Side-chain replacements in a minibinder against an Alteromonadales STAS/SEC14 domain protein

The starting design was a 72-residue helical minibinder that lay against its target, a STAS/SEC14 domain-containing protein from Alteromonadales, mainly through its third helix. All structures and binding effects described here were computed, not measured.

Target sequence: MDSHGKISFTWKKDVFELIVEDEFNEEGIDVNVPLLKQSVLNKAPKNWKRIEMWDQKVLGSPETIKKCQSIWNWFTIKGCTKTAFVVSNNIQVQVLEKYADKNSGIFLDIEKAYKWLQE

Starting design: MRRPRYSDEELRRRFSAELRTLALNFFELKIAQLEAEGGEEGERRARWYRRLYPEYVREFLREKREELEAAQ

Modelled complex:
Amino acid sequence: MDSHGKISFTWKKDVFELIVEDEFNEEGIDVNVPLLKQSVLNKAPKNWKRIEMWDQKVLGSPETIKKCQSIWNWFTIKGCTKTAFVVSNNIQVQVLEKYADKNSGIFLDIEKAYKWLQE
Amino acid sequence: MRRPRYSDEELRRRFSAELRTLALNFFELKIAQLEAEGGEEGERRARWYRRLYPEYVREFLREKREELEAAQ
Repeated sequence: MDSHGKISFTWKKDVFELIVEDEFNEEGIDVNVPLLKQSVLNKAPKNWKRIEMWDQKVLGSPETIKKCQSIWNWFTIKGCTKTAFVVSNNIQVQVLEKYADKNSGIFLDIEKAYKWLQE
Repeated sequence: MRRPRYSDEELRRRFSAELRTLALNFFELKIAQLEAEGGEEGERRARWYRRLYPEYVREFLREKREELEAAQ
């Protein structure tokens, strides 16, 4: 099966910024996630924060999302203390309310997300 | 040990308003949009969302069953 979904990333000081695009299958997670993990292992400070900007297409099966939970837990183990999700639609809110951990916030407004990350 | 059981049909009926919000507010509109766009890509994505929707329903029903059993 062909992979779907794309994650671009950069570091801004102690914030790992992810741009997440398109529908995801499990193959898409498998292609993108090793690059994220490598960046964390190479560049993350002891404690850091993450912001994920999801475009309107971002969605996966419940099984694909449970795979993402494992990856989000790995980020926490590696020092991620807060995560802001900037979302584009109501189904994305429902998914994150169900699967995201307690150190996460869900936002429609990117400026509010960045402000919350600094608190 | 007592285990009240709820069929999928009973759960669908009992939680129909929540399911309608899930189905009508996203999956039906997205599929219609993709089918209207047409072409090979539009049809491929529409099929993907048609396959995905039952997975969300199954997960929803599983969770509602667990909630009802936990309240026993």

Binder residues F27, W48, Y49 and L52 covered parts of a target loop running from L59 to S61. Binder Y56 hydrogen-bonded to that loop's G60 backbone and touched target P62 and V95, while binder F26 rested on target I91. Around this center, binder R45, E59 and E63 formed salt bridges with target E23, K66 and K98, respectively. Each trial modified the working design, meaning the best design found up to that point.

Trial 1 combined Y49I, E55P and Y56R, and predicted affinity decreased relative to the starting design. The variant could not be placed reliably on the target. It lacked the tyrosines that had met target L59, G60, P62 and V95, and proline may have distorted the third helix, but these possible causes were not separated.

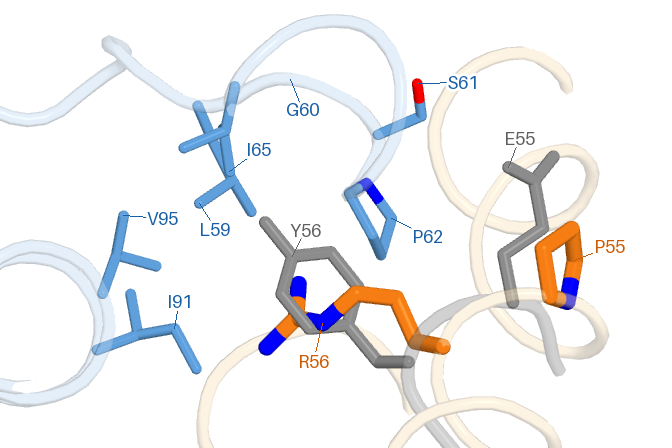
Y56R and E55P overlaid on the earlier pose near target G60, P62 and V95, with old side chains gray, new ones orange and target residues blue. Throughout, dashed lines are the polar contacts of just the one model drawn; some don't hold up in repeat predictions, and the text doesn't count them.

In trial 2, the computed effect of F26L, R45K and Y56W on binding was about neutral, and the starting design was retained. Binder W56 kept the hydrogen bond to target G60 and additionally reached S61, I65 and Y99. However, binder K45 lacked the salt bridge to target E23, and L26 lay against target N90 and Q94 instead of I91. New hydrogen bonds also formed to target Q56 and L59, so gains and losses may have cancelled.

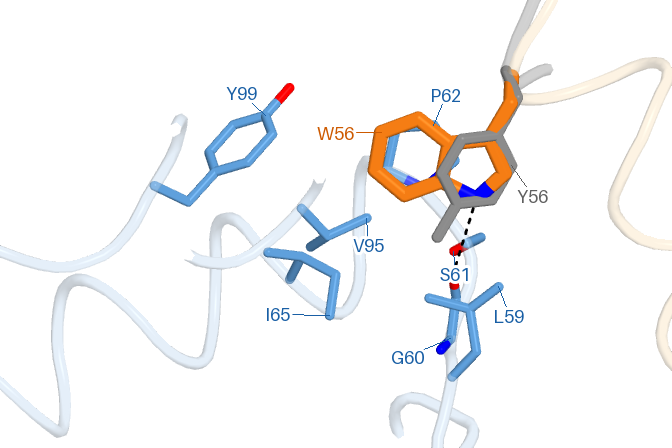
Y56W beside target G60, P62, I65, V95 and Y99.

Trial 3 introduced L22I, Y49Q and E55Y, with a strongly detrimental expected effect on affinity. No dependable binding pose emerged. As in trial 1, the binder had given up the Y49 ring that rested on target L59, and polar glutamine was plausibly a poor partner for that leucine.

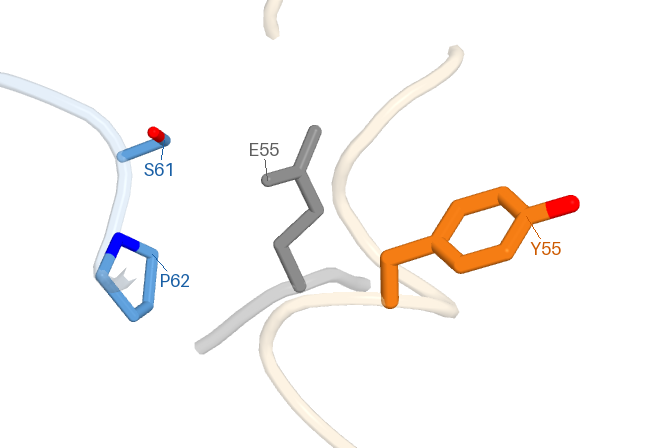
E55Y overlaid on the earlier pose beside target S61 and P62.

The F27M, E55L and Y56W variant of trial 4 was predicted to bind more strongly and became the working design. The larger tryptophan ring again spanned target S61, P62, I65, V95 and Y99 while bonding to the G60 backbone. Binder L55 offered target P62 a nonpolar neighbor, whereas M27 made no persistent contact. Elsewhere, binder N25 hydrogen-bonded to target Q94, and binder E37 and R45 gained salt bridges to target K57 and D22. Tryptophan probably suited this largely hydrophobic patch, although it was never tested alone.

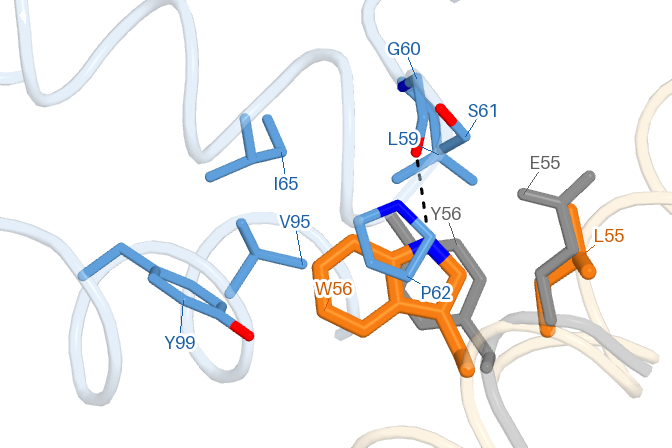
Y56W and E55L with target G60, S61, P62, I65, V95 and Y99.

Following R45A, L55V and E59Y in trial 5, modelled affinity fell below that of the working design. Binder V55 still touched target P62, but A45 lost the salt bridges to target D22 and E23. Binder Y59 lay against target P62 and Y99 without the former bridge to K66 or hydrogen bond to Y99. New contacts at target N89 and N90 apparently did not make up for the lost charge pairs.

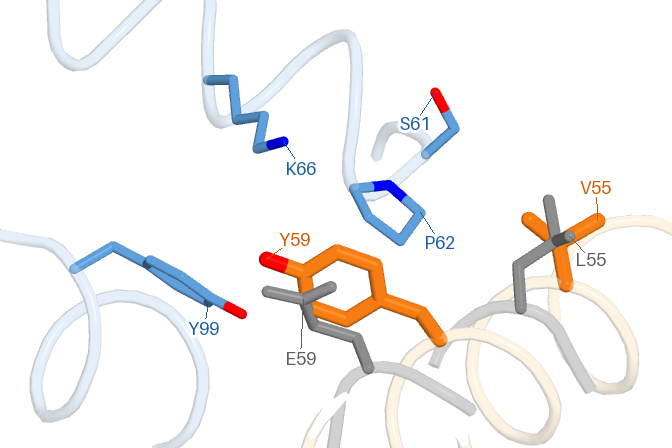
E59Y and L55V near target P62, K66 and Y99.

In trial 6, the predicted effect of F26W, E28Q and E59A on binding was detrimental. The variant's placement was uncertain. Alanine could not reproduce the polar contacts of binder E59 with target K66 and Y99, and tryptophan may have fitted poorly where binder F26 had met target L59 and I91.

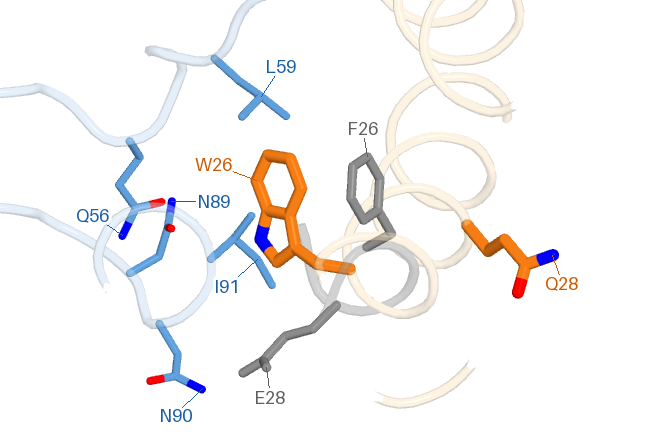
F26W and E28Q near target L59, N89, N90 and I91.

For F26Q, E59V and F60V in trial 7, the expected effect on affinity was severely detrimental, and no trustworthy pose was obtained. Binder F60 had only grazed target K98. The likelier costs were therefore the lost ring against target L59 and I91 and the lost charge opposite K66, though an effect on the binder's own fold remained possible.

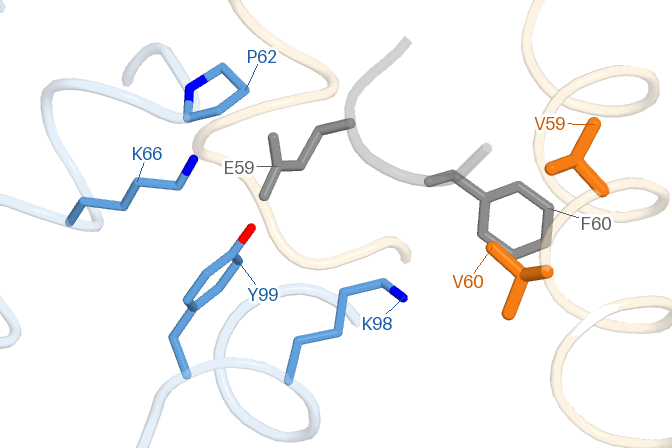
E59V and F60V overlaid on the earlier pose near target P62, K66, K98 and Y99.

The L19M, F26E and W48Q variant of trial 8 was predicted to bind more tightly and was carried forward. The binder shifted, with E26 hydrogen-bonding to target N90 while still touching I91. Binder Q48 stayed against target E23 and added a hydrogen bond to the K57 backbone; binder M19 had no lasting contact. Binder M27 and Y49 now met target I91, and the A23 backbone replaced N25 as the partner of target Q94. The salt bridges gained in trial 4 disappeared, so the benefit may have come from the new seating as a whole.

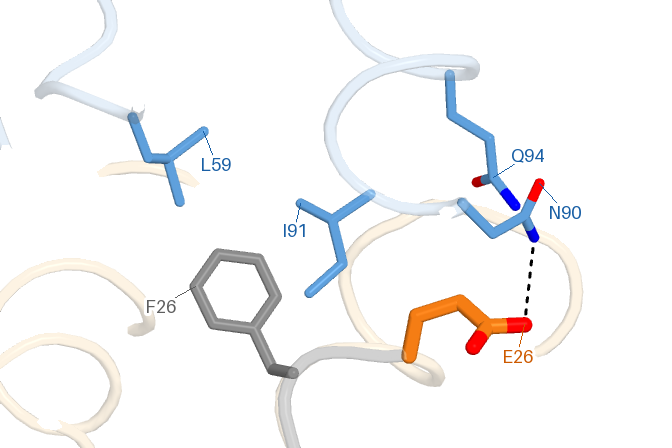
F26E with target L59, N90, I91 and Q94.

After A23G, R51Y and L55R in trial 9, computed affinity decreased sharply, and the complex had no well-defined arrangement. Tyrosine removed the charge through which binder R51 had paired with target E23. Flexible glycine may also have loosened the second helix where it met target Q94.

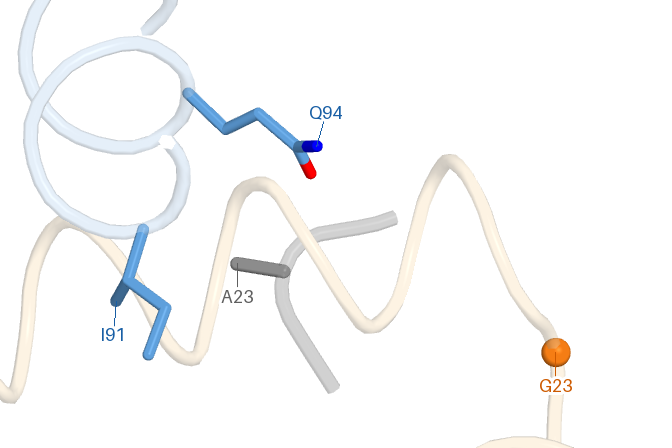
A23G overlaid on the earlier pose beside target I91 and Q94.

In trial 10, the modelled effect of M27S, R58M and E59R on binding was highly unfavorable. With no reliable pose, only the old contacts offered an explanation. Serine was probably too small to replace binder M27 against target I91, and arginine put a positive charge where binder E59 had paired with target K66.

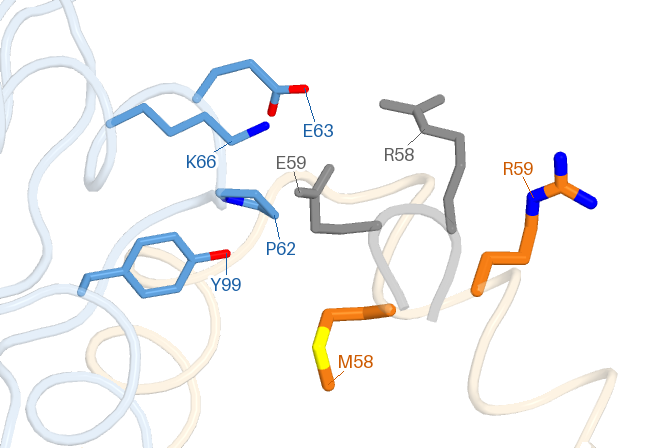
E59R and R58M overlaid on the earlier pose near target P62, E63 and K66.

Trial 11 brought A23K, E41M and E59A, with a markedly detrimental predicted effect on affinity. The binding geometry was again unresolved. Target K66 once more lost its acidic partner, and a long lysine may have crowded the close approach of binder A23 to target Q94. Binder E41 had made only marginal contact with target K57.

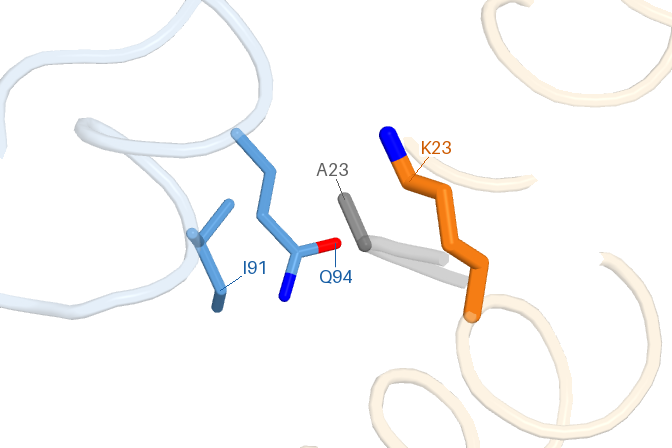
A23K overlaid on the earlier pose next to target I91 and Q94.

The Q48L, L52M and W56Y variant of trial 12 was expected to bind far less strongly and could not be positioned with confidence. Leucine had no side-chain group to bond with the target K57 backbone, methionine changed the shape facing target L59 to S61, and tyrosine offered less surface than tryptophan. Because tyrosine had been accommodated in the starting design, the large loss may have reflected the combination.

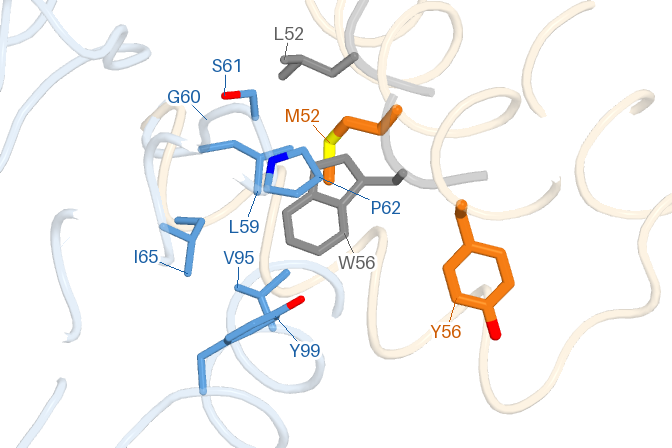
W56Y and L52M overlaid on the earlier pose with target L59, G60, S61, I65 and Y99.

With L22T alone in trial 13, predicted affinity increased, and the variant became the working design. This binder loop residue only brushed target Q94 before and after, although binder K30 gained a contact with target I91. The direct contacts did not explain the gain; threonine may have adjusted how the adjoining helix sat.

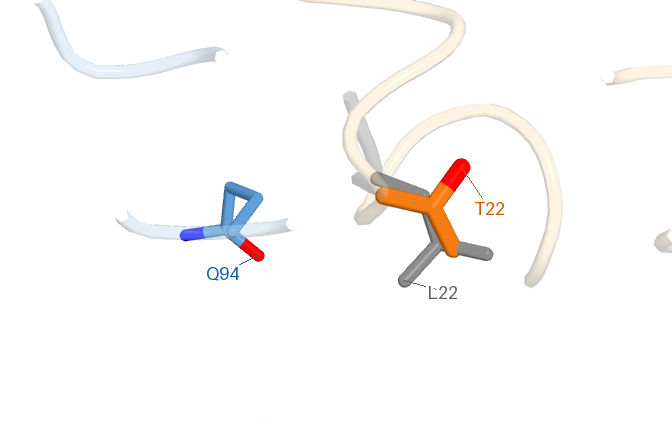
L22T beside target Q94.

In trial 14, the computed effect of L24I, E26S and R62D on binding was favorable, and all three were kept. Binder S26 hydrogen-bonded to target Q94 instead of lying against N90 and I91, and the binder's T22 backbone also bonded to that glutamine. Neither I24 nor D62 of the binder held a stable target contact, but removing arginine probably relieved repulsion from target K66. The gain came despite binder E59 approaching the like-charged target E63.

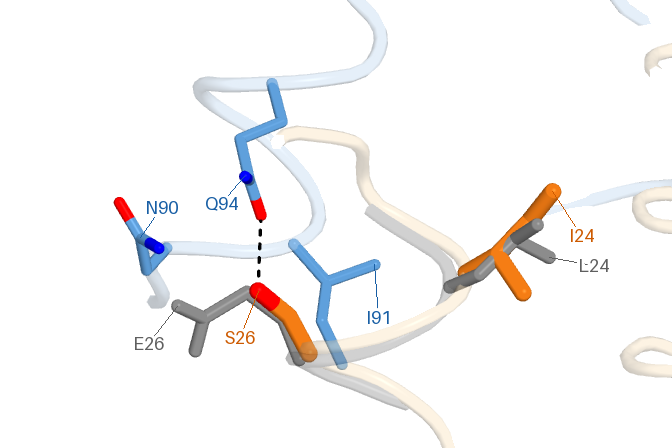
E26S and L24I near target N90, I91 and Q94.

For R12K, T21R and S26E in trial 15, the expected effect on affinity was detrimental. Binder E26 returned to target N90 and I91, while binder K12 made no consistent contact. Hydrogen bonds from binder positions 21, 22 and 26 to target Q94 were lost, suggesting that they were worth more than the restored bond to N90.

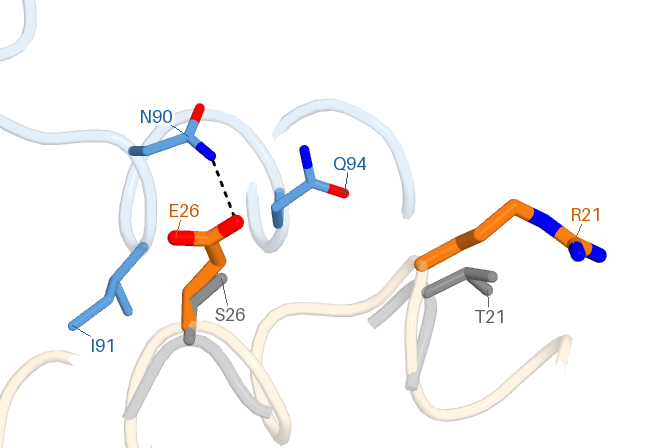
S26E and T21R near target N90, I91 and Q94.

The R44Q variant of trial 16 was predicted to bind about as strongly as the working design and was not adopted. Glutamine removed a positive charge near target K57 but formed no steady contact of its own, implying that this repulsion cost little.

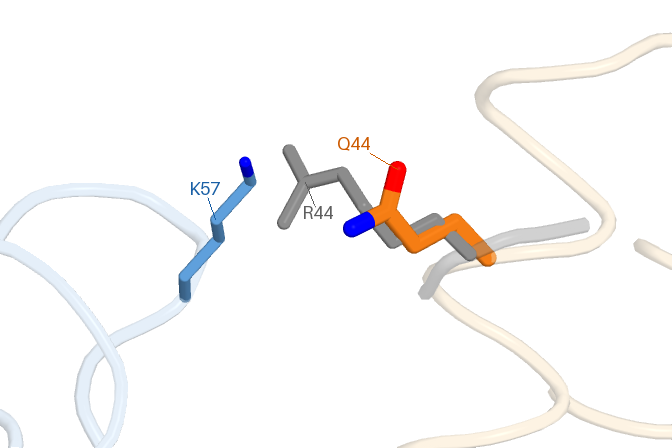
R44Q beside target K57.

The best design overall came from trial 14 and carried L19M, L22T, L24I, F26S, F27M, W48Q, E55L, Y56W and R62D. It was predicted to bind far better than the starting design, with a confidently modelled interface.

Final design: MRRPRYSDEELRRRFSAEMRTTAINSMELKIAQLEAEGGEEGERRARQYRRLYPLWVREFLDEKREELEAAQ

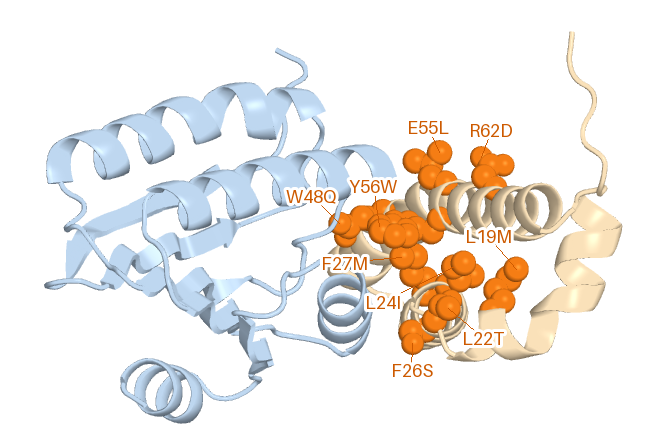
The final complex, with the target pale blue, the binder pale orange and side chains that differ from the start as orange spheres.

Overall, the predictions favored a hydrophobic center on the binder's third helix: W56 bonded to target G60 and covering P62, I65, V95 and Y99, with binder Y49 and L52 over target L59. Binder M27, K30 and Y49 covered target I91. Around this center, they favored complementary charges, with binder R51, E59 and E63 facing target E23, K66 and K98, and no positive charge at binder position 62. Hydrogen bonds completed the interface, from binder R45 and Q48 to target Q56 and K57, and from the binder's small polar S26 and the T21 and T22 backbones to target Q94.

The predictions disfavored every combination that replaced binder E59, removed the Y49 ring, changed A23, or put proline in the third helix. Those replacements all came in groups, so their individual costs remained inferences, and only L22T showed a predicted benefit in isolation.